# Reshaping a nanobody against a DUF982 protein

The target is a DUF982 domain-containing protein from the Rhizobium/Agrobacterium group.

Target sequence: MPSTTRWMPPVKIGNASIIGPLEAHHFMMKRWPHVKGAKFALAHMAILAALDGRQTSQEARASFDRAVKEACLN

Starting nanobody, numbered sequentially along the chain: QVQLVETGGGLVQPGGSLKLSCAASGSISSALYTGWYRQAPGKQRELVATMLGNGITASEDSVKGRFTISRDNAKNTVYLQMNSLKPEDTAVYYCNAFFTRGRFRQYWGQGTQVTVSS

The predicted pose of the binder on its target:
């Protein structure tokens, strides 16, 4: 399952370590700041695509990194 | 329980314009995203443009500057204005709405064909 693919290295957000697309999806839904930008949407779509097997886990990681930077969470 | 119906597709010359409409039969006001995907023959469905509930939009680089997504909440309708159309924009265009209450749920329309050809 794409949901079990680990990101190497994980994406760090404060003390949290985001280890793959499923964990990223949950973080984006439950722990993301209230205001969301365009890169949040692009990253979330890439993560959902990776979970569906339509894009690679690495593509989702790259997009997630950009959203984390946009939100100043790194 | 949300039904999405796309209209506005057709045959258009390169450089031309089309405006797609997506009428929703149920409320989309609480959707996290409403937007457009496309699928060309032999290719996977890909994001074109999406709008978050707060009005922020995002689009793929290949359509930036040419396609504009908008929404009319009173009409429960999402639009895609497509300008400067190219043959590579030929695809079936699908409307999508994504909700996050409880488990995430997605709703898709049946699609509308856009063909860009001389």
């Amino acid at each position: 399952m794409p949901s079990t693919t680990r990101w190497m290295p994980p994406v760090k957000i404060g003390n949290a370590s985001i280890i793959g697309p499923l964990e990223a999806h949950h973080f984006m839904m439950k722990r993301w700041p209230h205001v969301k930008g365009a890169k949040f949407a692009l990253a979330h779509m890439a993560i959902l695509a990776a979970l569906d097997g339509r894009q690679t886990s690495q593509e989702a990681r790259a997009s997630f990194d950009r959203a984390v930077k946009e939100a100043c969470l790194n | 329980q949300v039904q999405l119906v796309e209209t506005g597709g057709g045959l258009v010359q390169p450089g031309g314009s089309l405006k797609l409409s997506c009428a929703a039969s149920g409320s989309i006001s609480s959707a996290l995203y409403t937007g457009w995907y496309r699928q060309a023959p032999g290719k996977q469905r890909e994001l074109v443009a999406t709008m978050l509930g707060n009005g922020i939009t995002a689009s793929e680089d290949s359509v930036k500057g040419r396609f504009t997504i908008s929404r009319d909440n009173a009409k429960n309708t999402v639009y895609l204005q497509m300008n400067s159309l190219k043959p590579e924009d030929t695809a079936v265009y699908y409307c999508n709405a994504f909700f996050t209450r409880g488990r995430f749920r997605q709703y898709w329309g049946q699609g509308t064909q856009v063909t860009v050809s001389s």

All structures and binding outcomes here come from computation, not from laboratory measurement.

## Variant 1

Q: The binder's Tyr33, in CDR1, rests against target Ala41, His44 and Met45 and hydrogen-bonds to His44. Its Phe98, in CDR3, touches target His44 and Leu48. May I ask whether Y33I with F98Y is bad news for binding?

A: Yes, predicted binding weakens, and no reliable pose emerges. Isoleucine lacks tyrosine's ring and hydroxyl, though either substitution could be responsible. The starting design remains the baseline.

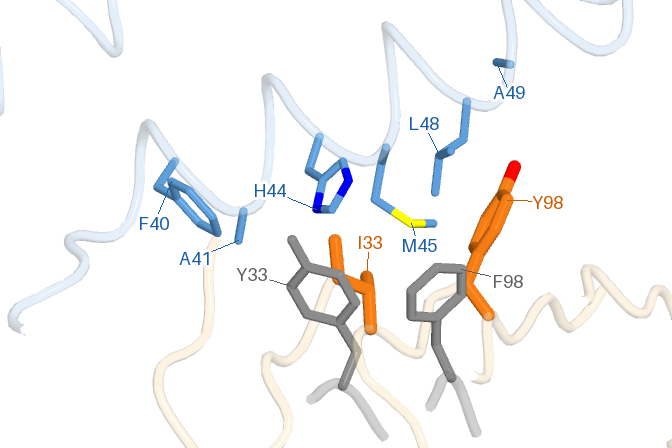
Y33I and F98Y near target His44, Met45 and Leu48, with old side chains gray, new ones orange and target residues blue. Dashes in these pictures mark polar contacts in a single prediction; the text goes by what most predictions agree on, which may be fewer bonds.

## Variant 2

Q: In the binder's CDR3, Phe98 touches target His44 and Leu48, while Phe104 touches target His25. Might F98I with F104W be expected to bind more poorly?

A: No, it should bind far better, and it becomes the baseline. Ile98 only grazes target Met45 and Leu48, but Trp104 spans target His25, Met29 and Leu48. The larger indole plausibly buries more of this mostly nonpolar patch, perhaps helped by the smaller residue at 98.

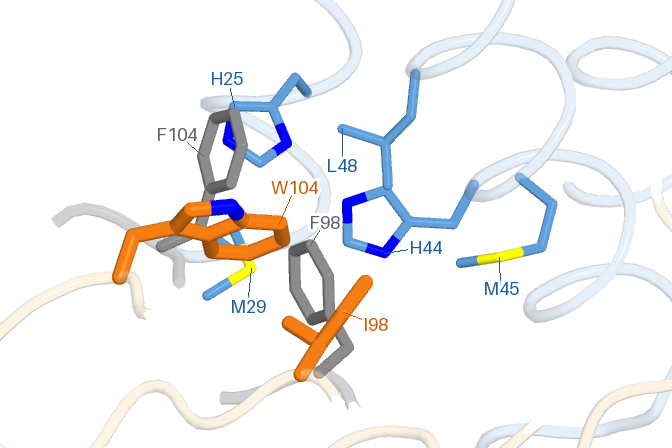
F104W and F98I beside target His25, Met29, Met45 and Leu48.

## Variant 3

Q: The binder's Leu52, in CDR2, meets target Lys36, Phe40 and Ala41, and Thr100, in CDR3, meets target Met29. We need something at least as good as the baseline. Does L52M with T100M clear that bar?

A: No, it is predicted to fall short. Met52 keeps leucine's partners, while Met100 shifts to target His25. Contacts with target Asp52 appear, but binder Leu32 leaves target Met29 and binder Ile56 leaves target Gly37. The losses may outweigh the gains.

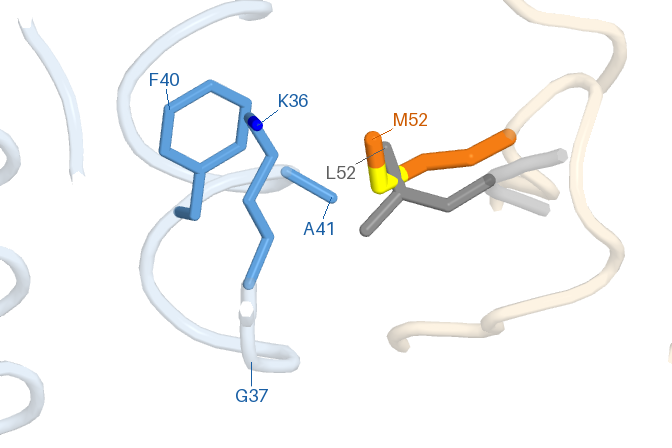
L52M beside target Lys36, Phe40 and Ala41.

## Variant 4

Q: The binder's Leu32, in CDR1, lies against target Met29, and Leu52 against target Lys36, Phe40 and Ala41. Which direction does binding move with L32D and L52M?

A: Nowhere; the prediction stays about flat, so the baseline stands. Met52 holds the same contacts, and Asp32 finds no lasting partner. Leucine's hydrophobic contact at 32 therefore seems dispensable.

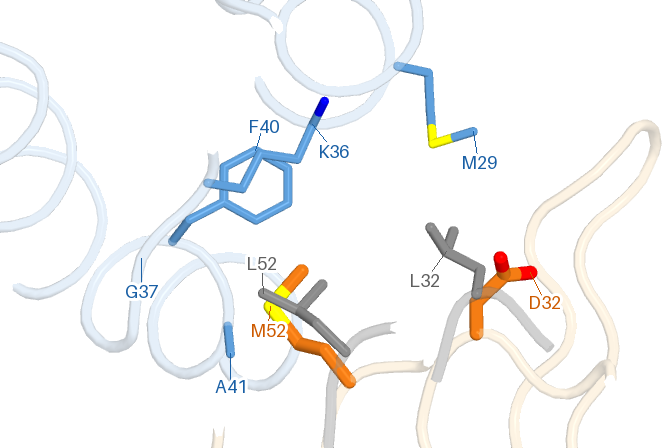
L52M and L32D with target Met29, Lys36, Phe40 and Ala41.

## Variant 5

Q: Binder Tyr33 covers target Ala41, His44 and Met45, sharing Ala41 with binder Leu52. Would you say Y33K with L52M is bad news?

A: Yes, predicted binding drops sharply, and the complex cannot be placed with confidence. Since L52M is tolerated in variant 4, suspicion falls on lysine, whose flexible, charged chain probably suits this largely nonpolar helix face poorly.

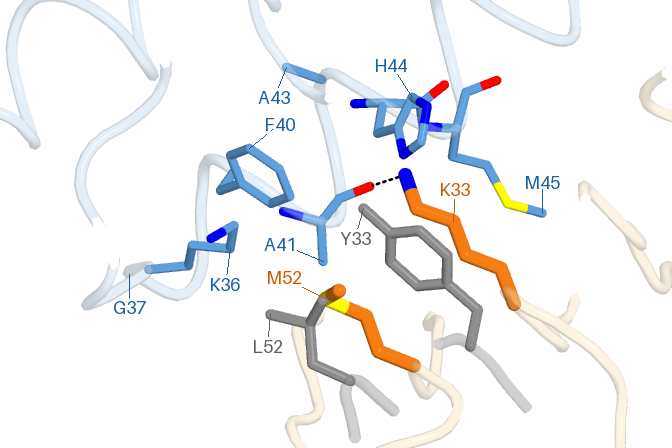
Y33K and L52M near target Phe40, Ala41, His44 and Met45.

## Variant 6

Q: The binder's Ala31, in CDR1, has no persistent target contact, whereas Trp104 covers target His25, Met29 and Leu48. Should we expect poorer binding from A31G with W104F?

A: Yes, much poorer binding is expected. Phe104 reaches the same three residues, but binder Leu32 loses target Met29 and binder Leu52 loses target Phe40. The smaller ring may bury less surface, and glycine may loosen CDR1.

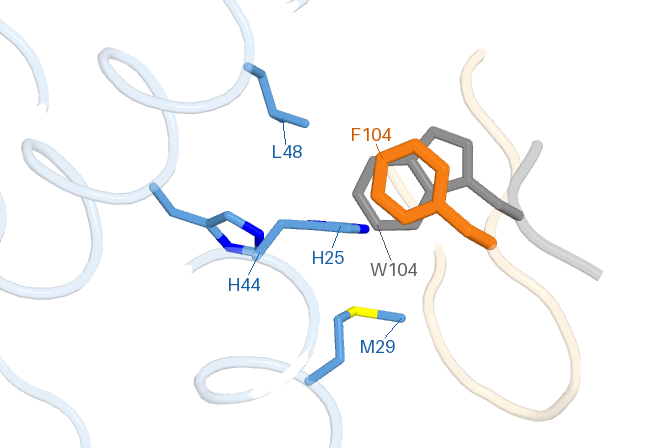
W104F beside target His25, Met29 and Leu48.

## Variant 7

Q: In the binder's CDR2, Leu52 touches target Lys36, Phe40 and Ala41, and Ile56 touches target Gly37 and Ala38, where a loop enters a helix. Does L52M with I56V at least match the baseline?

A: No, its modelled binding falls short. Met52 retains all three partners, but Val56 reaches only target Gly37. Shortening the side chain may cost useful packing in this setting.

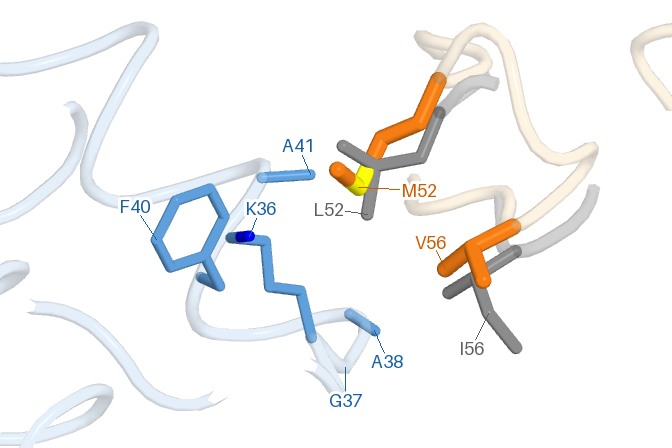
L52M and I56V near target Lys36, Gly37, Ala38 and Phe40.

## Variant 8

Q: Binder Leu32 and Thr100 both touch target Met29, while Ile56 touches target Gly37 and Ala38. Which way does binding move with L32D, I56V and T100M?

A: Upward, by prediction, and all three enter the baseline. Asp32 has no stable contact and Val56 keeps only target Gly37, but Met100 now spans target Met29, His44 and Leu48. Binder Thr50 and Ile98 also settle against target Met45, although Leu52 loses target Lys36.

Methionine's long, flexible chain plausibly fills space between the target's helices. Yet each substitution has already appeared without a gain, so the combination seems to matter.

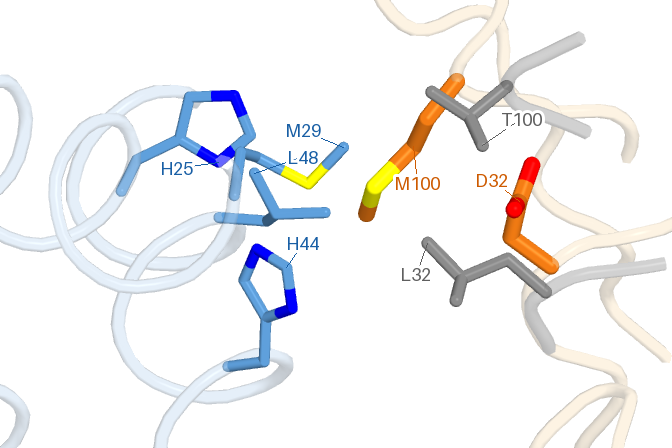
T100M and L32D beside target Met29, His44 and Leu48.

## Variant 9

Q: Binder Leu52 now meets target Phe40 and Ala41; Ala58, in CDR2, meets target Ala38 and Leu42; and Met100 meets target Met29, His44 and Leu48. May I ask whether L52F, A58L and M100F spell bad news?

A: Yes, computed binding is far worse, with no dependable pose. All three add bulk, so crowding is a reasonable guess, but none can be singled out.

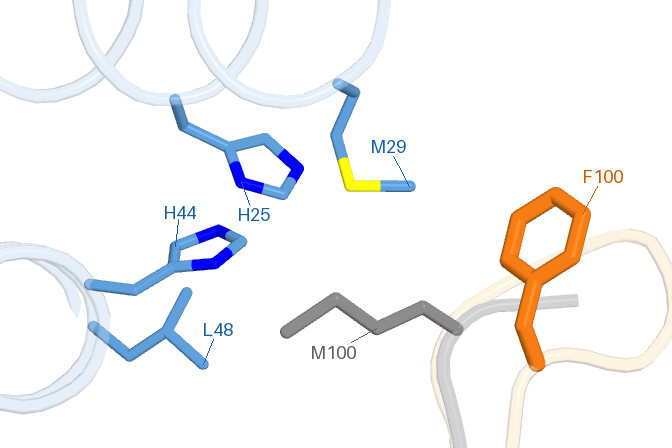
M100F, overlaid on the earlier design's pose, near target Met29, His44 and Leu48.

## Variant 10

Q: The binder's Leu52 touches target Phe40 and Ala41, while its CDR2 neighbor Asn54 has no regular partner. Might L52M with N54S bind more poorly?

A: No, it is predicted to bind better, and both substitutions join the baseline. Met52 keeps both contacts and regains target Lys36, while Ser54 stays unengaged. Methionine's reach may help here because leucine no longer touches that lysine, unlike in earlier baselines. Serine could also contribute indirectly.

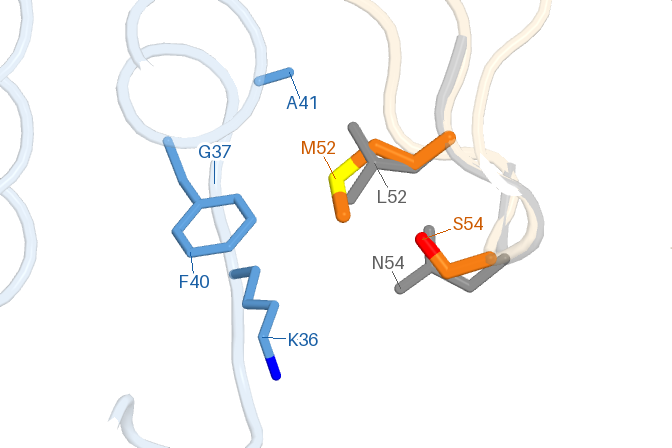
L52M and N54S near target Lys36, Phe40 and Ala41.

## Variant 11

Q: Binder Tyr33 sits on target Ala41, His44 and Met45, and Gln106, in CDR3, hydrogen-bonds to target Asp52. Does Y33M with Q106S clear the bar set by the baseline?

A: No, it is predicted to fall far short. Ser106 preserves its hydrogen bond. Met33 still touches target His44 and Met45, but loses Ala41 and the hydrogen bond to His44. Removing tyrosine is the likelier cause, and new contacts from binder Tyr37 do not compensate.

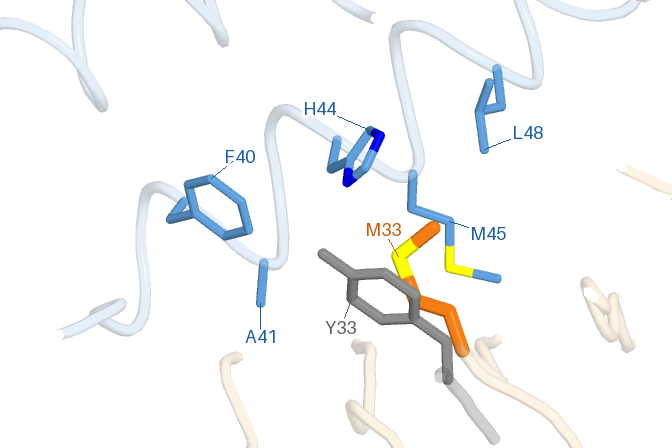
Y33M beside target Ala41, His44 and Met45.

## Variant 12

Q: Binder Tyr33 engages target Ala41, His44 and Met45; Ser59, in CDR2, brushes target Leu42; and Trp104 now covers target His25, Leu48 and Leu51. Where does binding go with Y33H, S59H and W104Y?

A: Steeply downward, in the prediction. His33 keeps the hydrogen bond to target His44 but loses Ala41, and His59 still brushes target Leu42. Tyr104 gives up tryptophan's partners and merely grazes target Asp52. Smaller, more polar rings at 33 and 104 probably sacrifice packing that one hydrogen bond cannot replace.

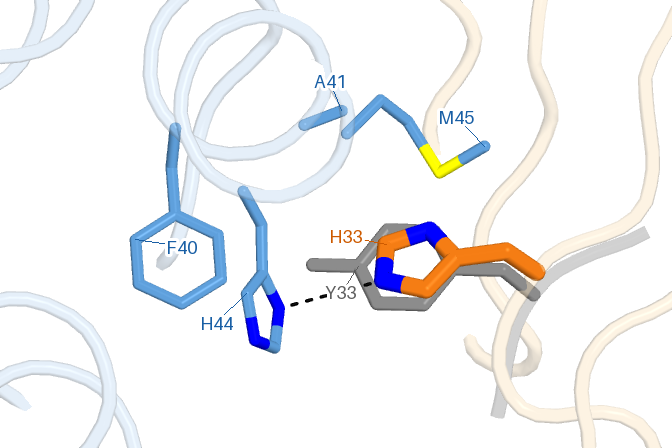
Y33H beside target Ala41, His44 and Met45.

## Variant 13

Q: Binder Tyr33 contacts target Ala41, His44 and Met45, Ser59 skims target Leu42, and Ile98 leans on target Met45 and Leu48. If I may ask, are Y33M, S59D and I98L bad news together?

A: Yes, predicted binding is much weaker, and the pose is too uncertain to read. Losing tyrosine may again be responsible, though the added charge or altered branching could contribute.

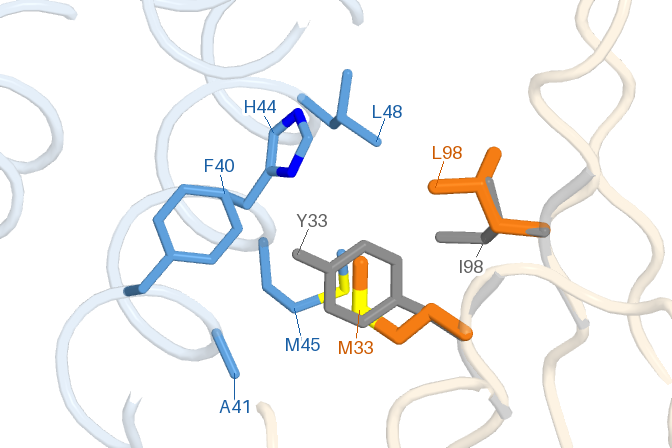
Y33M and I98L, overlaid on the earlier design's pose, near target His44, Met45 and Leu48.

## Variant 14

Q: Binder Tyr33 and CDR2's Thr50 share target Met45, while Met52 meets target Lys36, Phe40 and Ala41. Would you expect poorer binding from Y33L, T50R and M52W?

A: Yes, far poorer binding is expected, and no convincing arrangement is found. Leucine cannot supply tyrosine's hydrogen bond, arginine brings charge toward a nonpolar contact, and tryptophan may be too large. Any of these could matter.

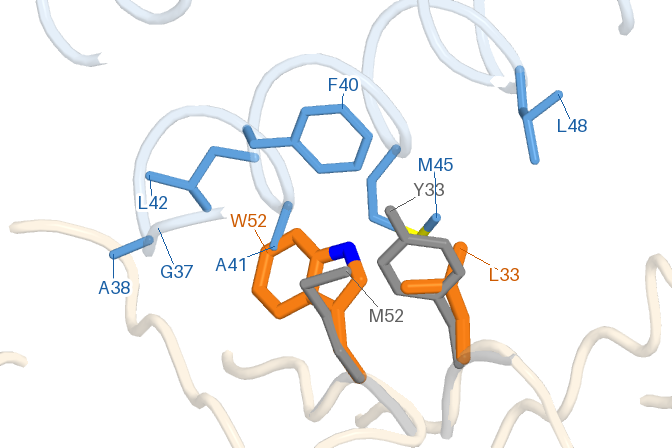
M52W and Y33L, overlaid on the earlier design's pose, near target Phe40, Ala41 and Met45.

## Variant 15

Q: Binder Tyr33 hydrogen-bonds to target His44, Thr57 in CDR2 lightly touches target Ala38, and Ile98 meets target Met45 and Leu48. Is a variant with Y33R, T57H and I98L at least as good as the baseline?

A: No, computed binding falls far below it, without a trustworthy pose. Arginine, like lysine, probably substitutes poorly for an uncharged ring, although its companions may share the blame.

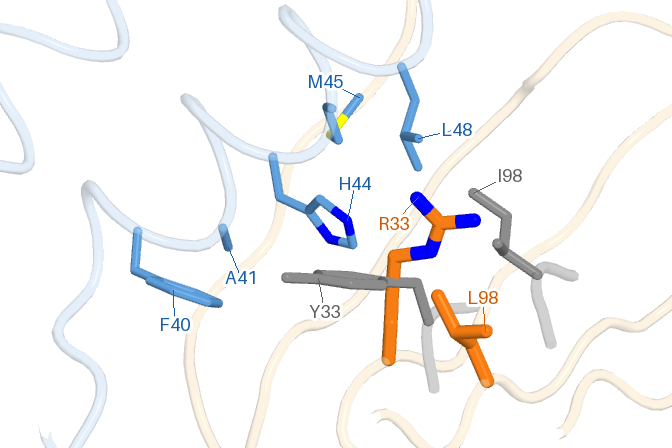
Y33R and I98L near target His44, Met45 and Leu48.

## Variant 16

Q: Binder Tyr33 covers target Ala41, His44 and Met45, Ala58 nestles against target Ala38 and Leu42, and Ser59 grazes that same leucine. Which direction does binding take with Y33G, A58P and S59L?

A: Sharply downward, by prediction, and the nanobody docks differently. Gly33 scarcely reaches target Met45, Pro58 lands on target His25, Met29 and Leu48, and Leu59 skims target Met29. Removing the ring while constraining the CDR2 backbone may undo the original fit.

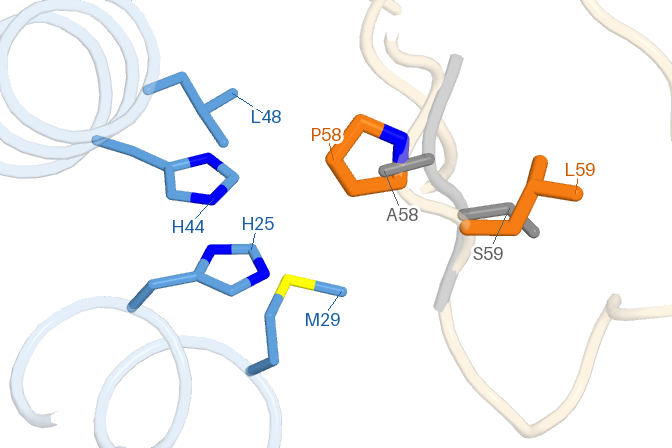
A58P and S59L near target His25, Met29 and Leu48, with the old binder overlaid on the new pose.

## What this target wants

The best design is variant 10, carrying L32D, L52M, N54S, I56V, F98I, T100M and F104W. It is predicted to bind far better than the start, with a confidently modelled interface.

Final sequence: QVQLVETGGGLVQPGGSLKLSCAASGSISSADYTGWYRQAPGKQRELVATMMGSGVTASEDSVKGRFTISRDNAKNTVYLQMNSLKPEDTAVYYCNAIFMRGRWRQYWGQGTQVTVSS

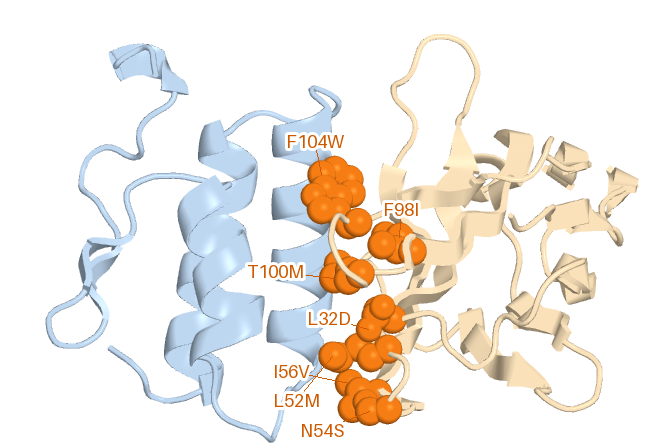
The final complex, with the target pale blue, the binder pale orange and side chains that differ from the start as orange spheres.

The predictions favor broad, mostly hydrophobic coverage of the target's helices. Tyrosine at binder position 33 combines packing against target Ala41 and Met45 with a hydrogen bond to His44. Every variant replacing it fares worse, though none changes it alone. In CDR3, the favored set is a large tryptophan at 104 over target His25, Leu48 and Leu51, a flexible methionine at 100 between the helices, and isoleucine at 98 against target Met45 and Leu48. Binder Gln106 adds a hydrogen bond to target Asp52.

In CDR2, the predictions favor methionine at 52 reaching target Lys36, alongside compact Thr50, Val56 and Ala58. Both methionines accompany gains only in particular combinations. The changes to avoid, as far as these grouped substitutions show, are replacing Tyr33, shrinking Trp104, and loading positions 50, 52, 58 and 100 with several bulkier side chains at once.